# Mutations in a minibinder against PTS system lactose-specific EIIA component

Target, PTS system lactose-specific EIIA component: MKKEDVCMLGFEIVAYAGDARSALLDALSKAKEGHFEEAQELIAEAQENIKNAHKTQTDMLAKEASGDDIEMSFIMIHGQDHLMTTLLLKDLVEHIIYLYKKG

Starting binder: GKAEALAEAEKYIAEAIEVINKIIAESDDPATIDRSITLRALLKNGKYGKNGQKYVDKIKFVARRPGQEKKPLHKKLEALADKAEKEVAKMQ

Modelled complex:
């Protein structure tokens, strides 16, 4: 896979993961205000965006496993850091919302 | 012809990069700043003849970020993407 294509896919991951991160942060704001239904809608939006970013990543892993040479791209590395930190944020959001509901 | 359309598309994309620079400098939205920086890197290394529509699509994605899309710089960015798109279509 050539560097230009890797850069394009990396941008897509940044975009999907970035939209998911924004939705998760908005969900926390809604949950802090007690608007838990709105928070869950935003989490569902984030999950859909994460699914799209993760699909792009898993497709690339499958290509590499099949013997395709994948050129390195800093944009792709940036996409990976966005996806991983967003996945962590999603896990934390669920715990934080639980605490808001409890208190 | 196709060479003229490519040159015009490249011109509009160069103008889009200048608008992206202003968005990076002026935006108060970290997600907009990050995707704008990433888009700038993508565009500066792009080859617009064969993949031009893919680049236009990424410009539109940044321009149309919810909550930002009505700001003057974002509207200008989308207008430039539309102009680039018309020239890219002539190369297909």
């Amino acid at each position: 896979m050539k560097k230009e294509d890797v850069c394009m896919l990396g941008f897509e991951i940044v975009a999907y993961a970035g939209d998911a991160r924004s939705a998760l942060l908005d969900a926390l704001s809604k949950a802090k205000e007690g608007h838990f239904e709105e928070a869950q809608e935003l989490i569902a939006e984030a999950q859909e965006n994460i699914k799209n970013a993760h699909k792009t990543q898993t497709d690339m892993l499958a290509k590499e496993a099949s013997g395709d040479d994948i050129e390195m791209s800093f944009i792709m590395i940036h996409g990976q850091d966005h996806l991983m930190t967003t996945l962590l944020l999603k896990d934390l959001v669920e715990h934080i919302i639980y605490l808001y509901k409890k208190g | 012809g196709k060479a003229e359309a490519l040159a015009e598309a490249e011109k509009y994309i160069a103008e889009a990069i200048e608008v992206i620079n202003k968005i990076i400098a002026e935006s108060d939205d970290p997600a907009t700043i990050d995707r704008s920086i990433t888009l700038r890197a993508l565009l500066k290394n792009g080859k617009y003849g064969k993949n031009g529509q893919k680049y236009v699509d990424k410009i539109k994605f940044v321009a149309r970020r919810p909550g930002q899309e009505k700001k003057p710089l974002h509207k200008k960015l989308e207008a430039l993407a539309d102009k680039a798109e018309k020239e890219v279509a002539k190369m297909q």

All structures and outcomes here are computed predictions, and none comes from an assay.

## Trial 1: p.Arg35Asp and p.Tyr55Leu

With p.Arg35Asp and p.Tyr55Leu, predicted affinity falls steeply relative to the parent (the best design so far, here the starting binder). In the parent, Arg35 on helix 2 forms a salt bridge with target Asp19, while Tyr55 on helix 3 hydrogen-bonds to target Glu4 and lies against Glu4 and Met8. The variant has no reliable placement. Aspartate may repel Asp19, and leucine lacks tyrosine's hydroxyl. Neither mutation is kept.

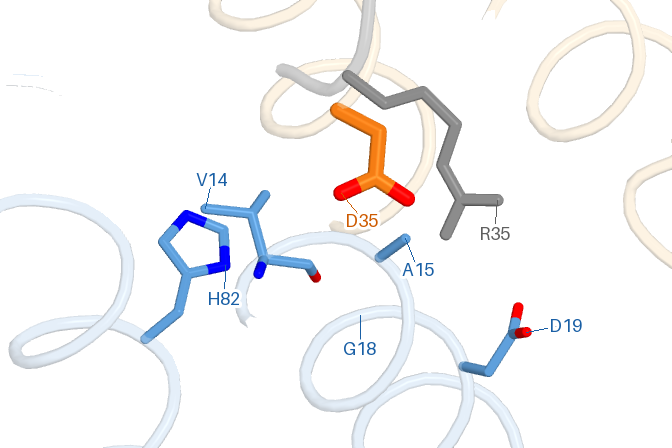
Binder p.Arg35Asp near target Ala15, Asp19 and His82, with the old side chain gray, the new one orange and target residues blue. In every panel, a dashed line is a polar contact in that particular model; the text goes by what most predictions agree on, which may be fewer bonds.

## Trial 2: p.Thr38Ser and p.Leu39Glu

After p.Thr38Ser and p.Leu39Glu, the binder shows a large loss in predicted affinity. Both original helix 2 residues rest on target Phe11, and Thr38 also reaches target Ile75. The variant's binding mode is unresolved, but removing a methyl group and placing a charge beside an aromatic ring probably spoils this nonpolar patch. The parent stands.

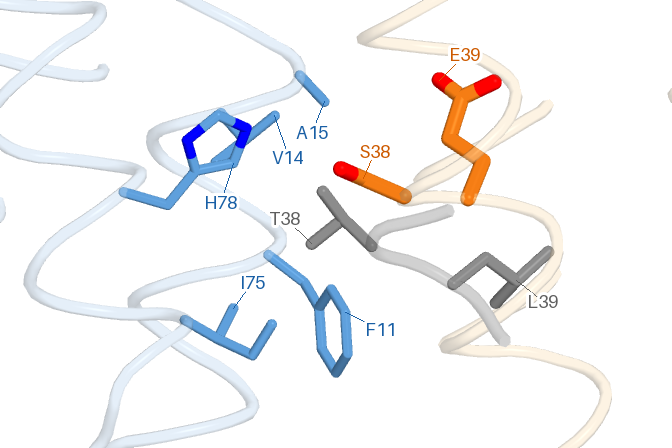
Binder p.Thr38Ser and p.Leu39Glu beside target Phe11, Val14 and Ile75.

## Trial 3: p.Tyr55Asp and p.Lys58Ser

The pair p.Tyr55Asp and p.Lys58Ser is predicted to make a much poorer binder and is dropped. In the parent, Tyr55 covers target Glu4 and Met8, and Lys58, one turn along helix 3, lies against target Phe11 and pairs with Glu12. No dependable complex emerges. Both replacements are short, and the loss may reflect reduced coverage along with a more negative binder facing an acidic surface.

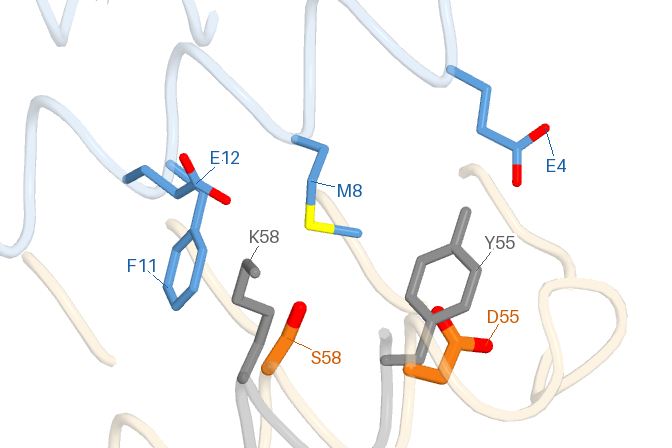
Binder p.Tyr55Asp and p.Lys58Ser with target Glu4, Met8, Phe11 and Glu12.

## Trial 4: p.Leu42Tyr and p.Lys47Met

For the variant with p.Leu42Tyr and p.Lys47Met, computed affinity drops sharply, so the parent stays. Leu42 on helix 2 fits against target Cys7, Met8 and Phe11, and loop residue Lys47 hydrogen-bonds to target Glu4 through its backbone. The variant cannot be positioned with confidence. Methionine retains the backbone groups, so a poor fit of the larger tyrosine is a plausible cause, although the lost lysine charge may also matter.

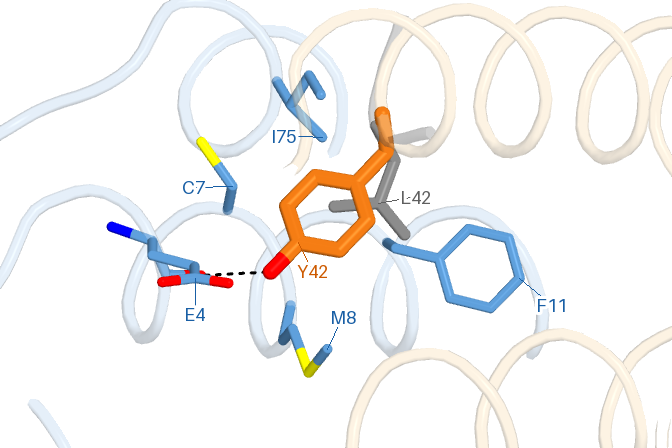
Binder p.Leu42Tyr among target Cys7, Met8, Phe11 and Ile75.

## Trial 5: p.Leu39Val and p.Asn51Arg

Introducing p.Leu39Val and p.Asn51Arg brings a large predicted loss in affinity, and both are discarded. The parent's Leu39 contacts target Phe11, and Asn51 on helix 3 hydrogen-bonds to target Glu4. The variant's orientation is uncertain. Valine may be too short to reach the ring, or arginine too bulky for its site despite a charge that complements the nearby acids.

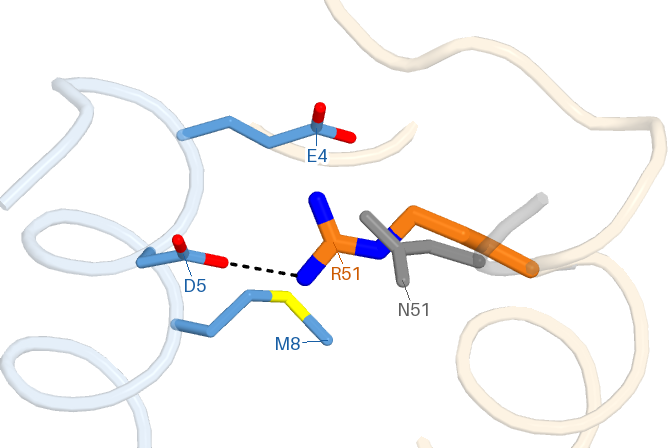
Binder p.Asn51Arg near target Glu4, Asp5 and Met8.

## Trial 6: p.Lys54Val and p.Lys58Phe

Against the parent, p.Lys54Val and p.Lys58Phe are predicted to leave a far weaker binder. Lys54 on helix 3 lies along target Met8, while Lys58 spans target Phe11 and Glu12. No credible arrangement is found for the variant. Lysine offers a flexible hydrocarbon stem with a charged tip, and purely nonpolar side chains may be poor substitutes on this partly acidic face. The parent is retained.

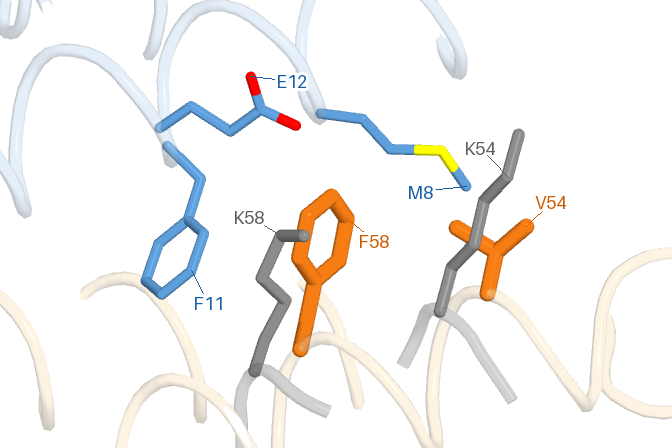
Binder p.Lys54Val and p.Lys58Phe opposite target Met8, Phe11 and Glu12.

## Trial 7: p.Phe61Arg and p.Pro66Lys

With p.Phe61Arg and p.Pro66Lys, predicted affinity rises steeply. Phe61 on helix 3 contacts target Phe11 and Ala15. Arg61 preserves both contacts, extends to target Tyr16 and forms a salt bridge with Asp19. In the following loop, Pro66 has no consistent partner, whereas Lys66 pairs with target Glu45. Added charge complementarity without lost packing probably explains the gain, though the two contributions cannot be separated. This variant becomes the parent.

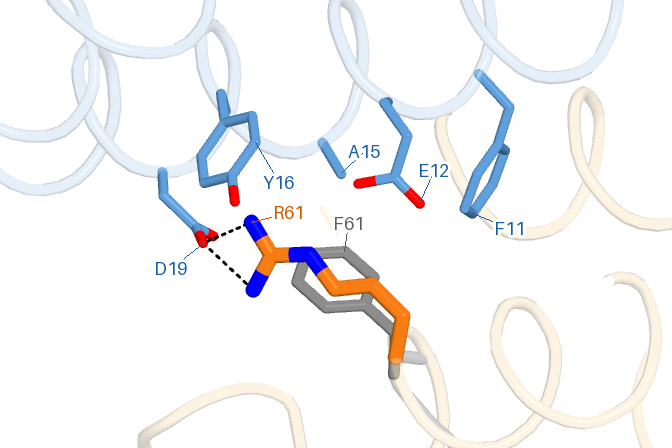
Binder p.Phe61Arg with target Phe11, Ala15, Tyr16 and Asp19.

## Trial 8: p.Ala31Gly and p.Asp34Glu

After p.Ala31Gly and p.Asp34Glu, the binder shows a loss in predicted affinity, and neither is kept. On helix 2, Ala31 only grazes target Ser22, and Gly31 makes no lasting contact. Glu34 retains the hydrogen bonds of Asp34 to target His78 and His82 and adds packing against His82, but binder Thr38 loses target Ile75. These small shifts do not clearly explain the result; glycine may also destabilize the helix.

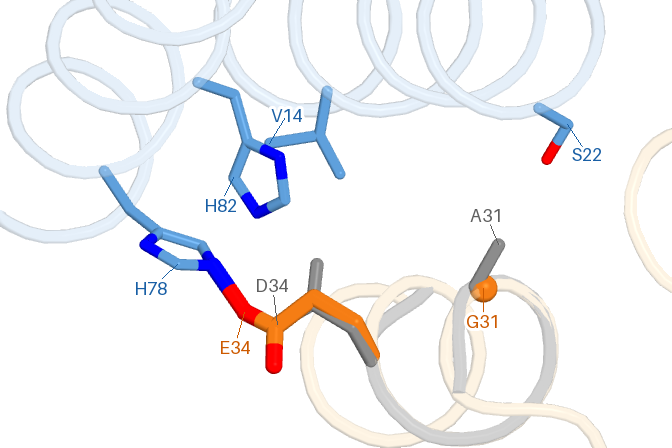
Binder p.Ala31Gly and p.Asp34Glu near target Ser22, His78 and His82.

## Trial 9: p.Asp34Glu and p.Arg61Glu

Together, p.Asp34Glu and p.Arg61Glu are predicted to give a much poorer binder, so the parent stands. Glu34 still hydrogen-bonds to both target histidines but leans on His82 instead of His78, and binder Thr38 trades target Ile75 for Val14. Glu61 retains target Phe11 but loses Ala15, Tyr16 and the Asp19 salt bridge, and sits close to the like-charged Glu12. Since Glu34 accompanies a smaller loss in trial 8, the charge reversal probably accounts for much of this one.

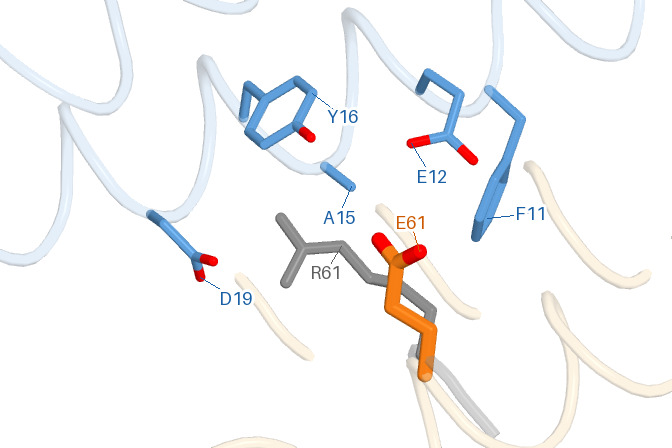
Binder p.Arg61Glu facing target Phe11, Glu12 and Asp19.

## Trial 10: p.Asp34Glu and p.Arg35Gln

For the variant with p.Asp34Glu and p.Arg35Gln, computed affinity falls. Glu34 hydrogen-bonds only to target His78, with its packing moved to His82. Gln35 replaces the salt bridge to target Asp19 with a hydrogen bond, and both touches target Ala15 and bonds to its backbone. Binder Thr38 gains target Val14. The new contacts apparently do not compensate for the lost ion pair and histidine bond, and both mutations are dropped.

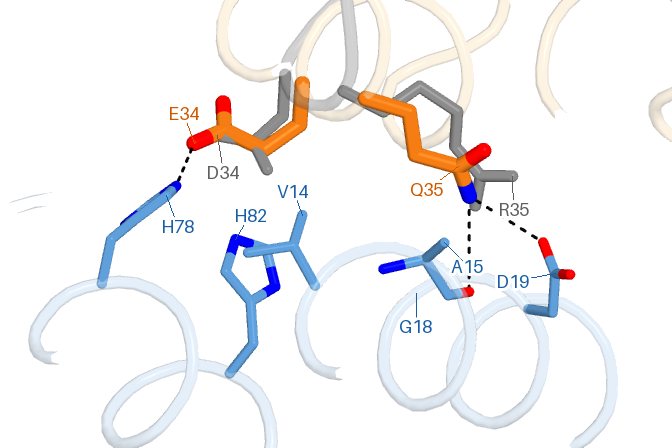
Binder p.Asp34Glu and p.Arg35Gln with target Ala15, Asp19, His78 and His82.

## Trial 11: p.Lys58Ser and p.Arg65Lys

Following p.Lys58Ser and p.Arg65Lys, the binder is expected to lose affinity, and the parent stays. Ser58 still touches target Phe11 but gives up both the packing and the salt bridge with Glu12. In the loop, Lys65 preserves the ion pair of Arg65 with target Asp19 but not its hydrogen bond to Ser22. At target Glu4, binder Lys47 gains packing and Asn51 loses its hydrogen bond. Shortening residue 58 is a plausible cause, though it is not tested alone.

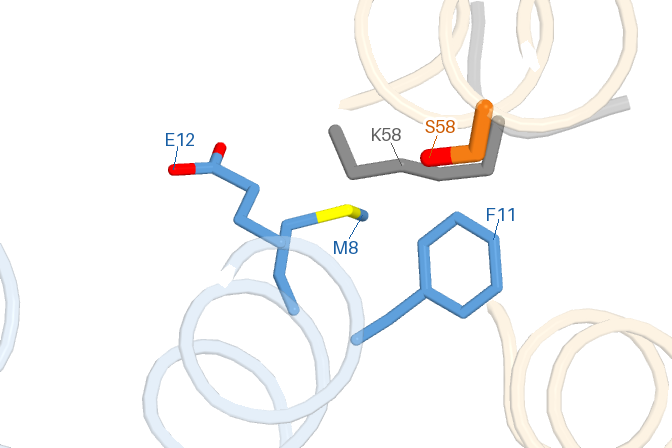
Binder p.Lys58Ser beside target Met8, Phe11 and Glu12.

## Trial 12: p.Asn51Gln and p.Arg65Met

Against the parent, p.Asn51Gln and p.Arg65Met are predicted to yield a better binder. Gln51, one methylene longer than asparagine, shifts its hydrogen bond from target Glu4 to Asp5 and settles against Met8. Met65 makes no persistent contact, giving up target Asp19 and Ser22, while binder Arg35 gains packing on target Phe11, Ala15 and Gly18. With Arg35 and Arg61 already serving Asp19, a third arginine may be dispensable, and the added packing may outweigh its loss. Both mutations pass into the new parent.

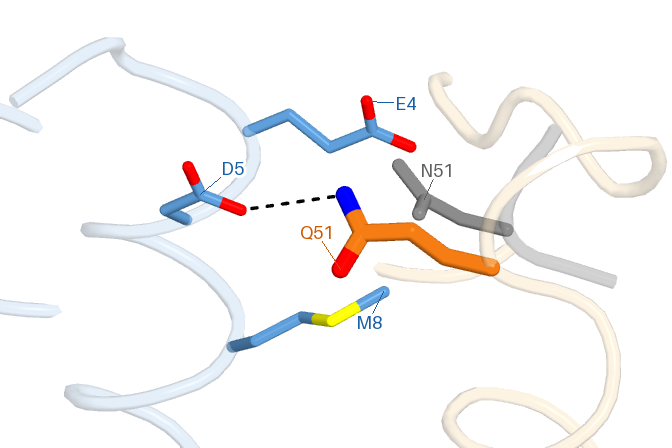
Binder p.Asn51Gln next to target Glu4, Asp5 and Met8.

## Trial 13: p.Thr38Phe and p.Leu42Val

With p.Thr38Phe and p.Leu42Val, predicted affinity drops sharply. Thr38 touches only target Phe11 in this parent, whereas Phe38 also reaches Val14, Ile75 and His78. Val42, however, loses Phe11 and only brushes target Cys7 and Met8. Binder Lys58 gains Met8, but Gln51 loses Asp5 and Met8, and Arg35 loses Gly18. The large ring may displace the binder, or the short valine may leave a gap. Neither is retained.

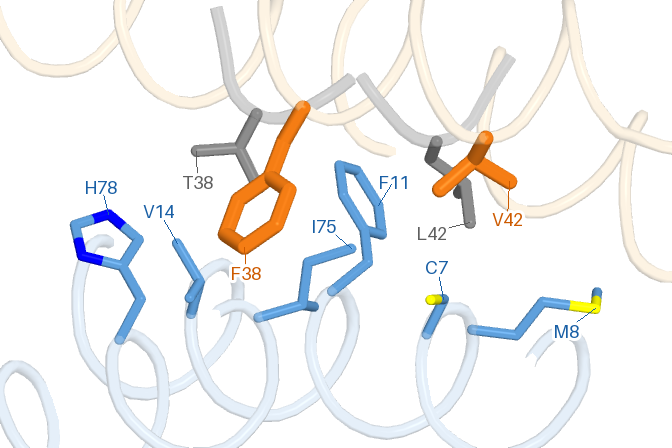
Binder p.Thr38Phe and p.Leu42Val among target Cys7, Met8, Phe11, Val14, Ile75 and His78.

## Trial 14: p.Leu39Glu and p.Leu42Gln

After p.Leu39Glu and p.Leu42Gln, the binder shows a large loss in computed affinity, so the parent stands. Both leucines meet target Phe11, and Leu42 also covers Cys7 and Met8. The variant has no trustworthy placement, probably because burying a carboxylate and an amide on this nonpolar patch strips them of water without supplying polar partners.

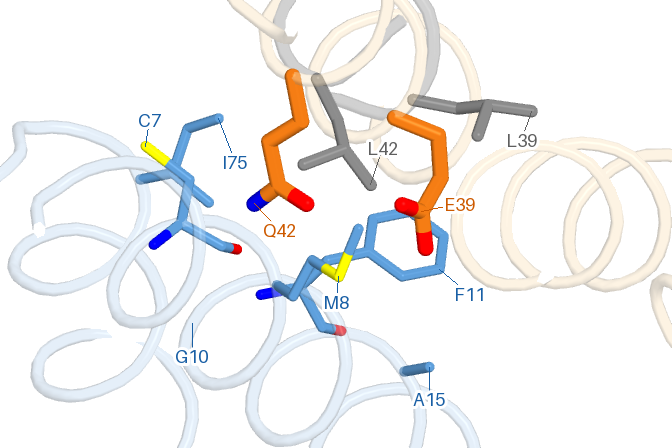
Binder p.Leu39Glu and p.Leu42Gln near target Cys7, Met8 and Phe11, with the variant overlaid on the parent's pose.

## Trial 15: p.Arg35Gln and p.Lys58Ala

The pair p.Arg35Gln and p.Lys58Ala is predicted to leave a far weaker binder and is discarded. Gln35 keeps target Ala15, loses Phe11 and Gly18, and exchanges the Asp19 salt bridge for a hydrogen bond. Ala58 keeps target Phe11 but loses Glu12. Binder Gln51 also loses packing on target Met8, while Asp34 gains packing on His82 and Thr38 on Val14. The result is consistent with a preference for long, positive side chains at 35 and 58.

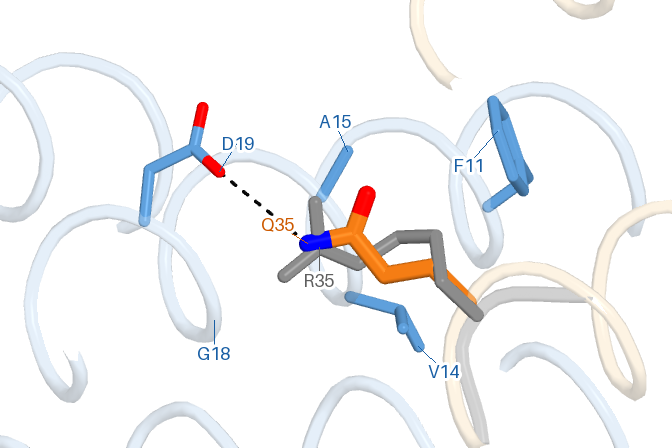
Binder p.Arg35Gln with target Phe11, Ala15, Gly18 and Asp19.

## Trial 16: p.Leu42Arg and p.Lys47Glu

For the variant with p.Leu42Arg and p.Lys47Glu, predicted affinity falls steeply, and no reliable complex forms in the prediction. Arginine would put a charge where Leu42 meets target Cys7, Met8 and Phe11. Glutamate would add a negative charge to the loop whose backbone bonds to target Glu4. Either mismatch could explain the loss, and the parent stays.

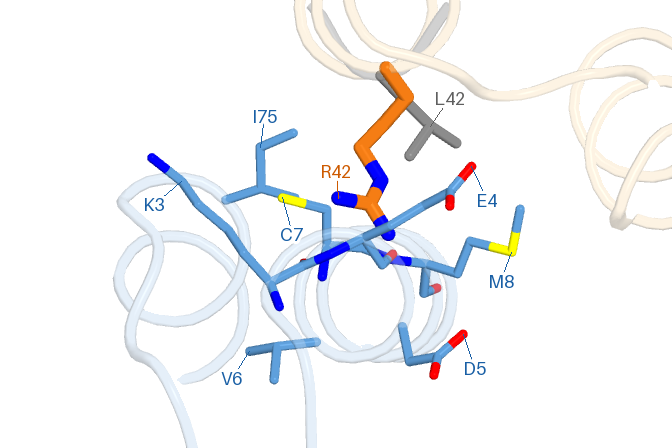
Binder p.Leu42Arg near target Glu4, Cys7 and Met8, with the variant overlaid on the parent's pose.

## Trial 17: p.Arg35Phe and p.Leu42Tyr

Introducing p.Arg35Phe and p.Leu42Tyr brings a large predicted loss in affinity, and both are dropped. The variant's binding mode is unresolved. Phenylalanine cannot reproduce the salt bridge from Arg35 to target Asp19, and tyrosine, as in trial 4, may not fit where Leu42 meets target Cys7, Met8 and Phe11.

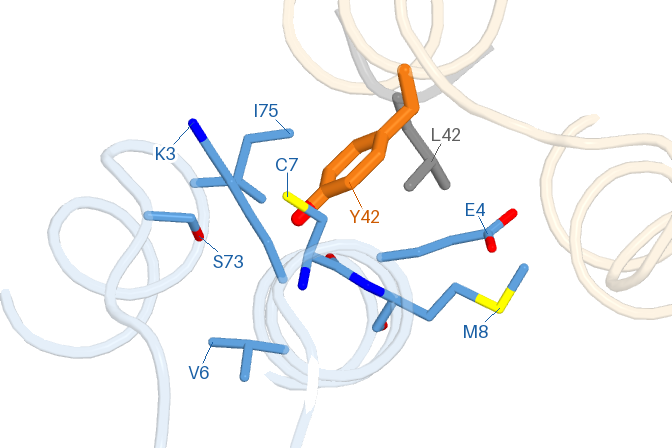
Binder p.Leu42Tyr near target Cys7, Met8 and Ile75, with the variant overlaid on the parent's pose.

## The final design

The best design is the trial 12 variant, carrying p.Asn51Gln, p.Phe61Arg, p.Arg65Met and p.Pro66Lys. Its interface is confidently predicted, and its computed affinity is far above that of the starting binder.

Final binder: GKAEALAEAEKYIAEAIEVINKIIAESDDPATIDRSITLRALLKNGKYGKQGQKYVDKIKRVARMKGQEKKPLHKKLEALADKAEKEVAKMQ

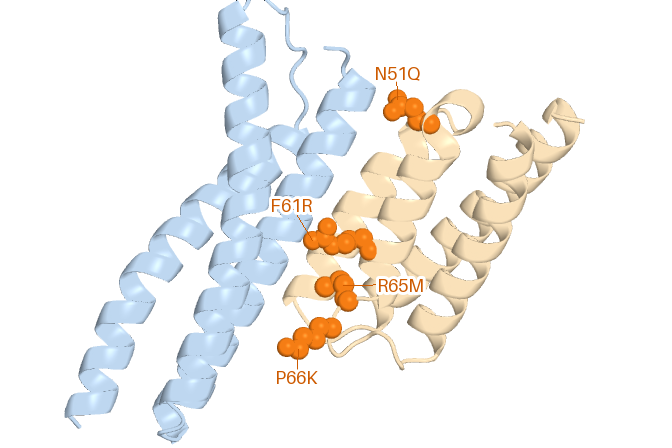
The whole final complex, with the target pale blue, the binder pale orange and side chains that differ from the start as orange spheres.

## What the predictions favor against this target

The predictions favor nonpolar packing around target Phe11 and Met8, bordered by side chains that complement the target's acids. Every trial pairs two mutations, so preferences at single positions are inferences.

On binder helix 2, Thr38, Leu39 and Leu42 cover Phe11, joined by Val62 from helix 3. Leucine appears best suited to 39 and 42, since every variant with a smaller, aromatic, polar or charged replacement at either has much lower predicted affinity. Asp34 hydrogen-bonds to target His78 and His82, and no variant lengthening it to glutamate improves on its parent.

Arginine is favored at binder positions 35 and 61, where it combines packing on target Phe11 and Ala15 with a salt bridge to Asp19. Lys54 and Lys58 supply long stems against target Met8 and against Phe11 and Glu12, respectively. Tyr55 and Gln51 each combine Met8 packing with a hydrogen bond, to target Glu4 and Asp5 respectively, and the Lys47 backbone also holds Glu4. Position 65 does not appear to need a target contact, and the Lys66 salt bridge is not among the final contacts.

The changes to avoid are acidic residues facing target Glu4, Glu12 or Asp19, polar groups in place of the two leucines, and shortening of the long basic side chains that cross the interface.